# Reading a nanobody interface, swap by swap

The target is a type II toxin-antitoxin system RelE/ParE family toxin from the PVC group.

Target sequence: MKRKITFYETAEGASPVEKFLRKQTVQVRKAVAAGFMHIQNDTNPEHLFRKMTATDGLWEIRIKQGGNIFRLLCFFHGSELIVVASGFQKKTQKTPRQEIKTAEARKKDYFRRQAQ

Starting nanobody, numbered sequentially along the chain: QVQLVESVGGLVQPGDSLRLSCAASGPTSLTKSTAWFRQVPGKEREFVSHINMLDLTNYADSVEGRFTISRDSAKRTVYLQMNTLAPEDTAAYYCAASSIILPRPFYPSNYESWGQGTLVTVSS

Folding the sequences together gives this model.
């Protein structure tokens, strides 16, 4: 396994991505898990895991299941740890810009707390 | 450090059921996924069941259909419901936790934290 995926947690230990994913069907969660395993083994197709332009170092994981697209925004901590900061379904009313802002804020919070 | 505390096991008869629990304390970052392993003296630890952070489950072939793993996130507790117990299920049962949300479940080396173990004896 070439790298690990984990979820961003608030200072209180809550994981917004975990909460989002646990609301999805078992089929969606299985598809997400399969995508994560490919990314962890560096065997993913390019479209599954891409760096986002015009962001503060965010990457996007795209999971297709049952005609729906689920998007997870993440960032690297070093070369071997991927931290998933937010998740949303493509058909949500939230704009991609708002999701990017949320993920970037969580990235800043993550590294601030790592620095102590 | 994470502490994992298994419930008391027991002595049961073939066909009986038993429910084990594994309660976690300490950093939540170190308990992203949980597995049960078992060990008969003189043998290597054997994978029994795994539940990941997304509540996806895996089972060893020898227990699938008889054992069920589940999680209560609010209590930070993982359960193993063991139905239709047979003498070959006699072992020390260990819960184990990993900081990896999706580890390869079968290998003990993927788990950083371990409980003390609890003995389940199924009379023959």
């Amino acid at each position: 396994m070439k790298r690990k995926i984990t979820f961003y947690e608030t200072a209180e230990g809550a994981s917004p991505v975990e909460k989002f994913l646990r609301k999805q069907t078992v089929q969606v969660r299985k598809a997400v898990a399969a995508g994560f395993m490919h990314i962890q083994n560096d065997t993913n197709p390019e479209h599954l895991f891409r760096k986002m332009t015009a962001t503060d170092g965010l990457w996007e994981i795209r999971i297709k299941q049952g005609g729906n697209i689920f998007r997870l925004l993440c960032f690297f901590h070093g070369s071997e740890l991927i931290v998933v900061a937010s998740g949303f379904q493509k058909k949500t009313q939230k704009t991609p810009r708002q999701e990017i802002k949320t993920a970037e804020a969580r990235k800043k919070d993550y590294f601030r707390r790592q620095a102590q | 450090q994470v502490q994992l505390v298994e419930s008391v096991g027991g002595l049961v008869q073939p066909g009986d059921s038993l429910r084990l629990s594994c309660a976690a304390s300490g950093p939540t970052s170190l308990t992203k996924s949980t597995a049960w392993f078992r060990q008969v003296p003189g043998k290597e630890r054997e994978f029994v069941s795994h539940i990941n952070m997304l509540d996806l489950t895996n089972y060893a072939d020898s227990v699938e259909g008889r054992f069920t793993i589940s999680r209560d996130s609010a209590k930070r507790t993982v359960y193993l419901q063991m139905n239709t117990l047979a003498p070959e299920d006699t072992a020390a049962y260990y819960c184990a936790a990993s900081s990896i949300i999706l580890p390869r479940p079968f290998y003990p080396s993927n788990y950083e934290s371990w409980g003390q173990g609890t003995l389940v004896t199924v009379s023959s």

All structures and binding outcomes here are computed predictions, untested by experiment.

## Trial 1

Binder Leu102, in CDR3, rests against target Ala33 and Phe36, and its backbone hydrogen-bonds to Gln40. With Leu102 to Pro, would the modelled binder hold on more firmly?

Prediction: No, less firmly. Proline adds target Met37 but loses the hydrogen bond, plausibly because it has no backbone NH. The starting design remains the incumbent.

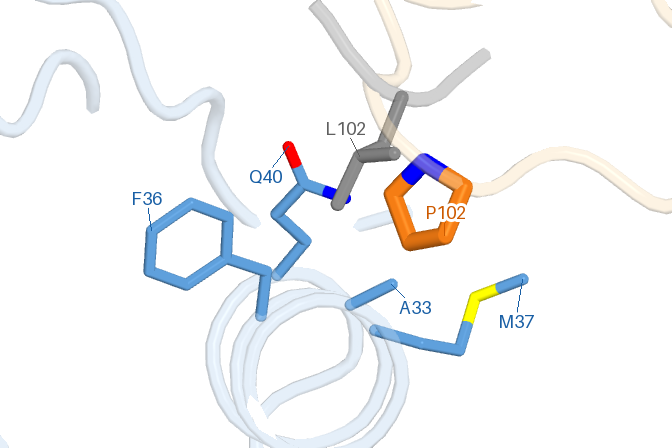
Leu102 to Pro, old side chain gray and new orange, with target Ala33, Phe36, Met37 and Gln40 in blue. Each close-up shows one of several predicted models, with close polar atoms joined by dashes; only those that persist from model to model count as bonds in the text.

## Trial 2

Next door, binder Ile101 lies against target Thr6 and Phe7. Suppose we swap Ile101 to Asp: is that an upgrade for predicted binding?

Prediction: No, a large downgrade, with no reliable pose. Burying a charge against this largely nonpolar patch is probably costly.

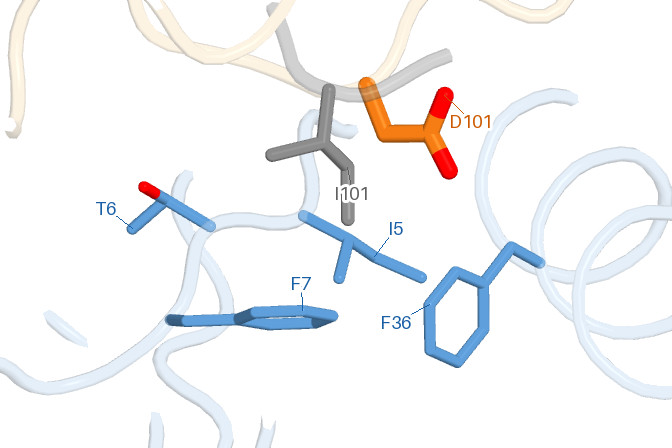
Ile101 to Asp near target Thr6, Phe7 and Phe36.

## Trial 3

In CDR2, binder Met53 touches target Phe7 and Glu18 and makes a backbone hydrogen bond to Arg22. Binder Leu56 lies along target Arg29 and Lys30. Imagine Met53 to Asn with Leu56 to Asp: how would computed affinity compare?

Prediction: Far lower, and no convincing complex forms. Lost hydrophobic packing may be responsible, though neither swap can be singled out.

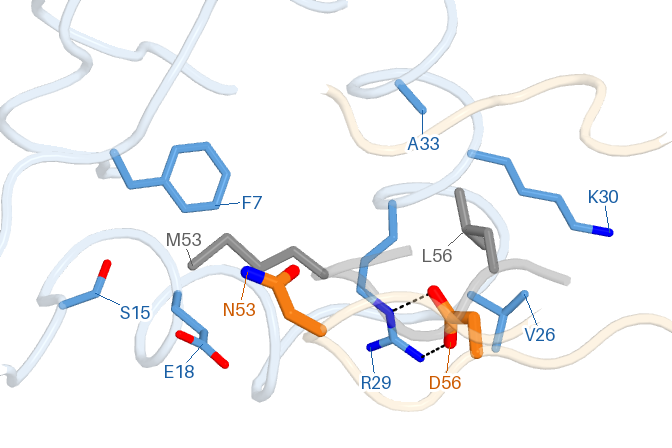
Met53 to Asn and Leu56 to Asp near target Phe7, Glu18, Arg29 and Lys30.

## Trial 4

Binder Leu54, in CDR2, nestles among target Phe7, Leu21 and Arg29, its backbone hydrogen-bonded to that arginine. Does Leu54 to Ile weaken or strengthen modelled binding?

Prediction: It weakens it greatly, leaving the pose uncertain. Both residues are equally large and nonpolar, so shape is the likely issue: isoleucine branches closer to the backbone.

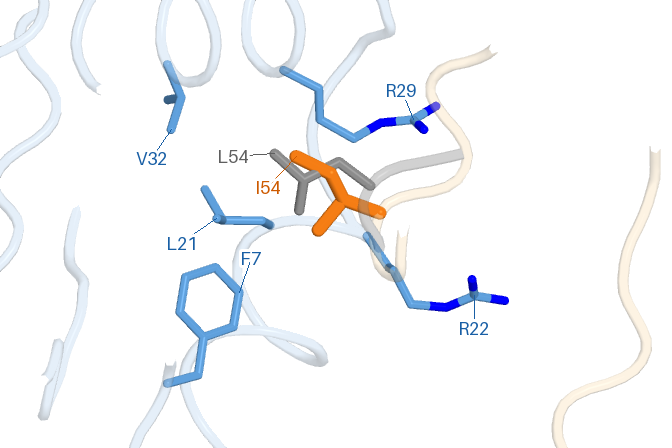
Leu54 to Ile among target Phe7, Leu21 and Arg29.

## Trial 5

Binder Ile100, in CDR3, touches target Lys4. Is predicted binding lower or higher after Ile100 to Tyr?

Prediction: Higher, and this becomes the incumbent. Tyrosine spans target Met1, Lys4 and Gln40, its broad ring probably covering more surface. The pose also shifts: binder Leu54 now meets target Val32, Ala33 and Phe36, and binder Ile101 moves onto that same helix.

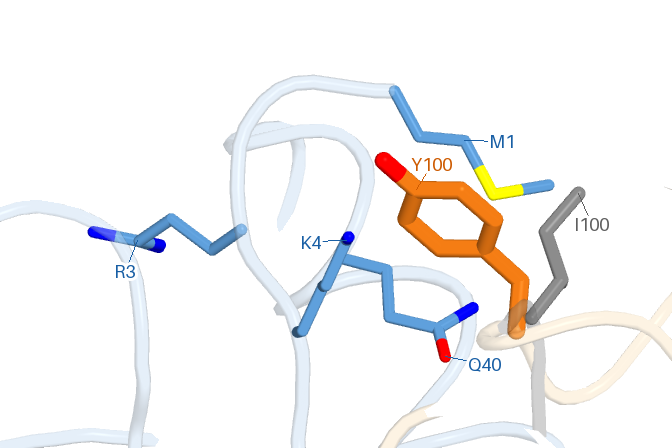
Ile100 to Tyr near target Met1, Lys4 and Gln40, with the old binder laid onto the new pose.

## Trial 6

While binder Leu54 sits against the helix, Leu102 now only grazes target Met37. With Leu54 to Gly and Leu102 to Val, would the modelled grip be firmer?

Prediction: No, much looser, with no dependable pose. Removing the side chain at 54 could leave a cavity, but the swaps are not tested separately.

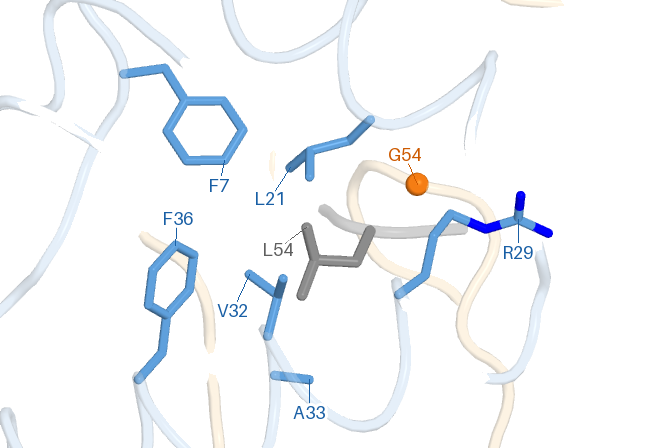
Leu54 to Gly beside target Val32, Ala33 and Phe36.

## Trial 7

Binder Pro103, in CDR3, leans on target Met37, just along the helix from the patch under binder Leu54. Suppose we swap Leu54 to Asn and Pro103 to Leu: is that a predicted upgrade?

Prediction: No, a steep downgrade, and the binder cannot be placed confidently. A polar amide may suit that nonpolar patch poorly, though replacing proline could also matter.

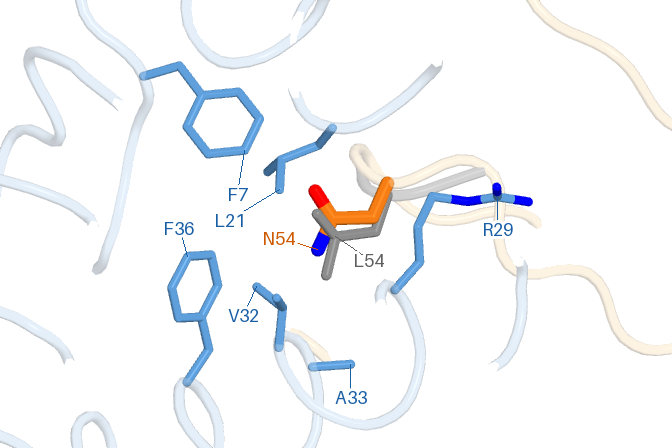
Leu54 to Asn beside target Val32, Ala33 and Phe36, with the variant laid onto the earlier pose.

## Trial 8

Take the same binder pair, facing target Val32, Ala33, Phe36 and Met37. Imagine Leu54 to Val with Pro103 to Tyr: how would expected affinity compare?

Prediction: Far lower, without a trustworthy pose. Valine shares isoleucine's early branching and may fit as badly, but the bulky tyrosine clouds that inference.

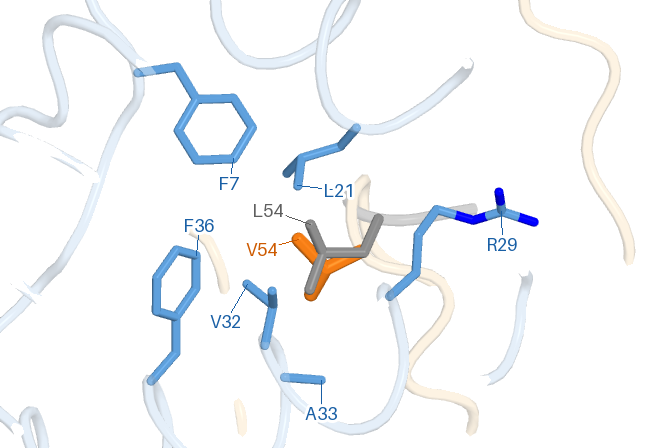
Leu54 to Val beside target Val32, Ala33 and Phe36.

## Trial 9

Binder Leu56 contacts target Arg29 and Lys30. Binder Ile101 covers target Phe36 and Met37, its backbone hydrogen-bonded to Gln40. Do Leu56 to Phe and Ile101 to Pro weaken or strengthen computed binding?

Prediction: They weaken it sharply. The binder docks differently, with Phe56 adding target Val26 and Pro101 lying on target Thr6 and Phe7. Proline's missing NH may explain the lost hydrogen bond, although either swap could drive the result.

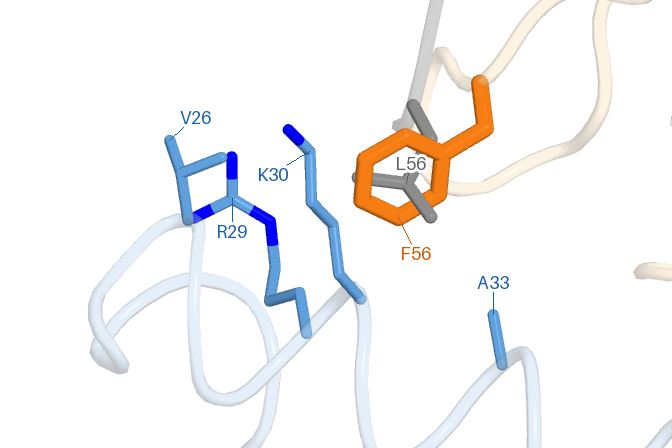
Leu56 to Phe near target Val26, Arg29 and Lys30.

## Trial 10

In CDR1, binder Lys32 touches and hydrogen-bonds to target Thr6. Is modelled binding lower or higher after Lys32 to Asn?

Prediction: Higher, so Asn32 joins Tyr100 in the incumbent. It hydrogen-bonds to the backbone of target Ile5, while binder Thr28 bonds to target Thr6. A shorter, neutral side chain may sit more easily beside this strand.

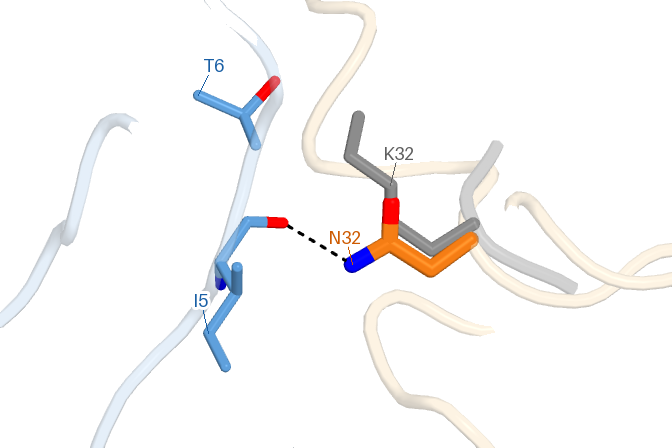
Lys32 to Asn beside target Ile5 and Thr6.

## Trial 11

In CDR3, binder Ser99 meets target Lys4, and binder Pro103 meets target Met37. With Ser99 to Gln and Pro103 to Phe, would the predicted hold be firmer?

Prediction: No, far less firm. Gln99 makes a backbone hydrogen bond to target Thr6, and Phe103 spreads over target Ala33, Phe36, Met37 and Gln40. But the pose shifts, parting binder Asn32 from target Ile5 and binder Asp55 from target Arg22. The local gains apparently cost too much elsewhere.

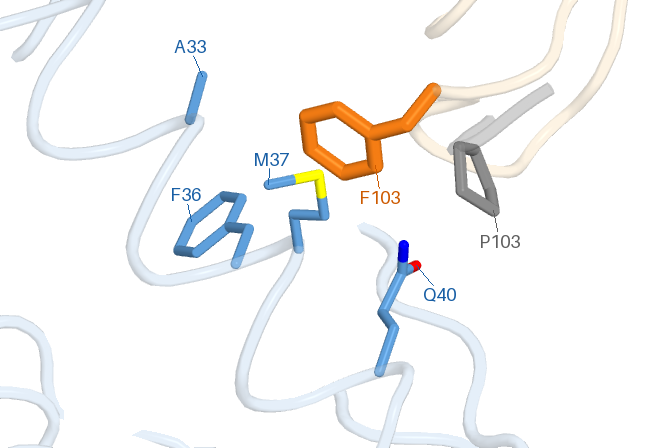
Pro103 to Phe near target Phe36, Met37 and Gln40, with the old binder laid onto the new pose.

## Trial 12

Binder Leu54 still sits against target Val32, Ala33 and Phe36, while binder Leu102 skims target Met37. Suppose we swap Leu54 to Thr and Leu102 to His: is that a computed upgrade?

Prediction: No, a severe downgrade, with no credible pose. Threonine, both polar and branched near the backbone, is a reasonable suspect, but histidine may contribute.

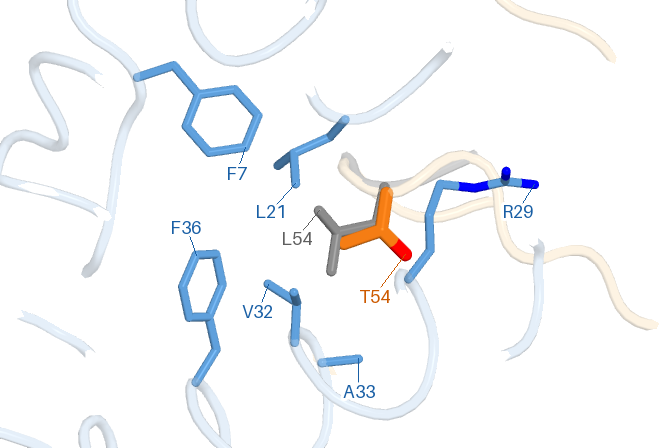
Leu54 to Thr beside target Val32, Ala33 and Phe36, with the variant laid onto the earlier pose.

## Trial 13

At that same nonpolar patch, imagine a binder differing from the incumbent only by Leu54 to Phe. How would its predicted affinity compare?

Prediction: Roughly unchanged, so leucine stays. The ring keeps leucine's contacts and adds target Phe7 and Leu21. The site seems to accept a large hydrophobe without early branching, though extra contact brings no clear gain.

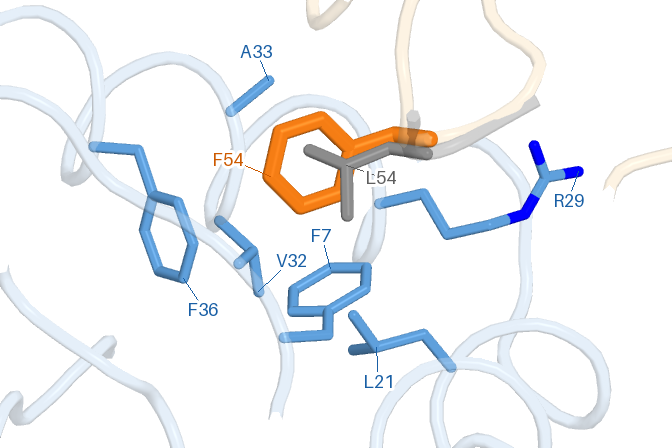
Leu54 to Phe among target Phe7, Leu21, Val32 and Phe36.

## Trial 14

Binder Asp55, in CDR2, forms a salt bridge with target Arg22 but lies near the like-charged Glu18. Binder Ser99 touches target Lys4. Do Asp55 to Arg and Ser99 to Thr weaken or strengthen modelled binding?

Prediction: Neither, and the incumbent stands. Thr99 keeps serine's contact. Arg55 pairs with target Glu18 but sits near Arg22, so attraction and repulsion probably just trade places. Binder Arg71 loses its bridge to target Glu18, while binder Arg76 gains one to target Glu9.

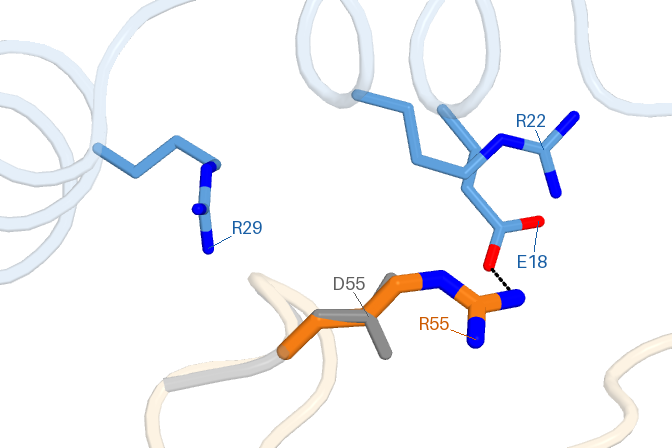
Asp55 to Arg near target Glu18, Arg22 and Arg29.

## Trial 15

Binder Pro103 rests on target Met37. Is expected binding lower or higher after Pro103 to Ala?

Prediction: Much lower. Alanine only brushes target Met37 and Gln40, the pose shifts, and binder Tyr100 loses contact with target Gln40. A methyl group may be too small to prop the loop in place.

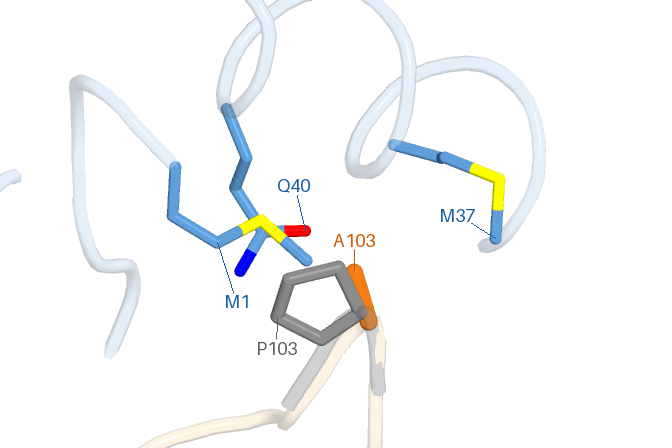
Pro103 to Ala near target Met37 and Gln40, with the old binder laid onto the new pose.

## Trial 16

In CDR1, binder Thr31 has no lasting target contact, while Asn32 hydrogen-bonds to the backbone of target Ile5. With Thr31 to Ile and Asn32 to Ile, would the modelled binder hold on more firmly?

Prediction: Yes, more firmly, and both swaps enter the incumbent. Ile32 lies against target Thr6, while Ile31 still lacks a steady partner. Binder Ser29 gains a backbone hydrogen bond to target Thr6, and binder Arg76 a salt bridge to target Glu9. The loop may settle better along the strand, but neither swap earns sole credit.

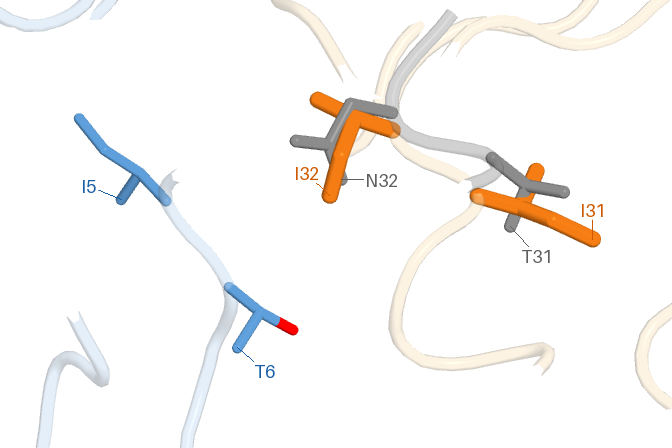
Thr31 to Ile and Asn32 to Ile with target Ile5 and Thr6.

## Trial 17

Binder Pro103 still contacts target Met37. Suppose we swap Pro103 to Gln: is that an upgrade for predicted binding?

Prediction: No, more of a wash, so proline stays. Glutamine keeps the contact, suggesting that reaching target Met37 without moving the binder matters more than the proline ring.

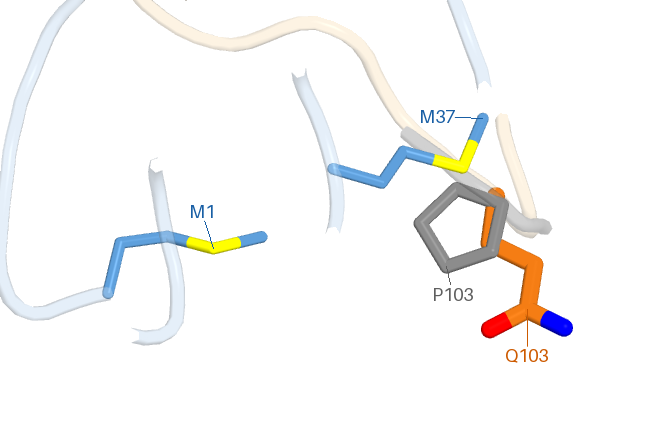
Pro103 to Gln near target Met1 and Met37.

## What the predictions favor

The best design comes from trial 16 and carries Thr31 to Ile, Lys32 to Ile and Ile100 to Tyr. It is predicted to bind far better than the start, with a confidently modelled interface.

Final sequence: QVQLVESVGGLVQPGDSLRLSCAASGPTSLIISTAWFRQVPGKEREFVSHINMLDLTNYADSVEGRFTISRDSAKRTVYLQMNTLAPEDTAAYYCAASSYILPRPFYPSNYESWGQGTLVTVSS

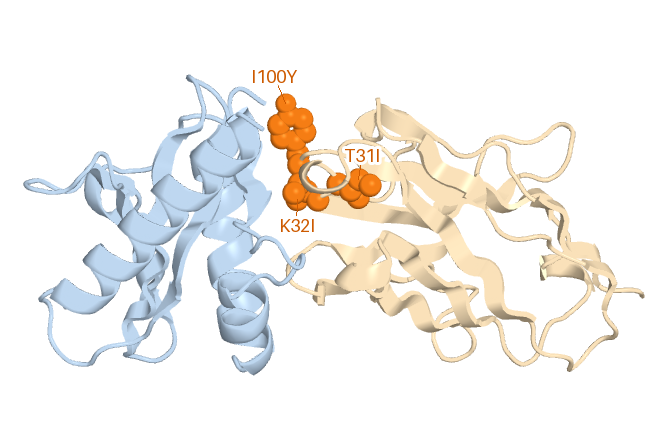
The final complex, target pale blue and binder pale orange, with side chains that differ from the start as orange spheres.

The predictions favor nonpolar packing along the target helix from Arg29 to Gln40, supplied by binder Leu54, Leu56, Ile101 and Pro103, with backbone hydrogen bonds from 54 and 101. Position 54 accepts Leu or Phe, and 103 accepts Pro or Gln.

Near the target's N-terminus, they favor a broad aromatic residue at binder position 100 and an uncharged one at 32, with binder Met53 covering target Thr6 and Phe7. Binder Asp55, Arg71 and Arg76 complement the charges of target Arg22, Glu18 and Glu9, respectively.

They disfavor Ile at binder position 54, Asp at 101, Pro at 102 and Ala at 103. Paired swaps also caution, less conclusively, against small or polar residues at 54, polar ones at 53 and 56, Pro at 101 and aromatic bulk at 103.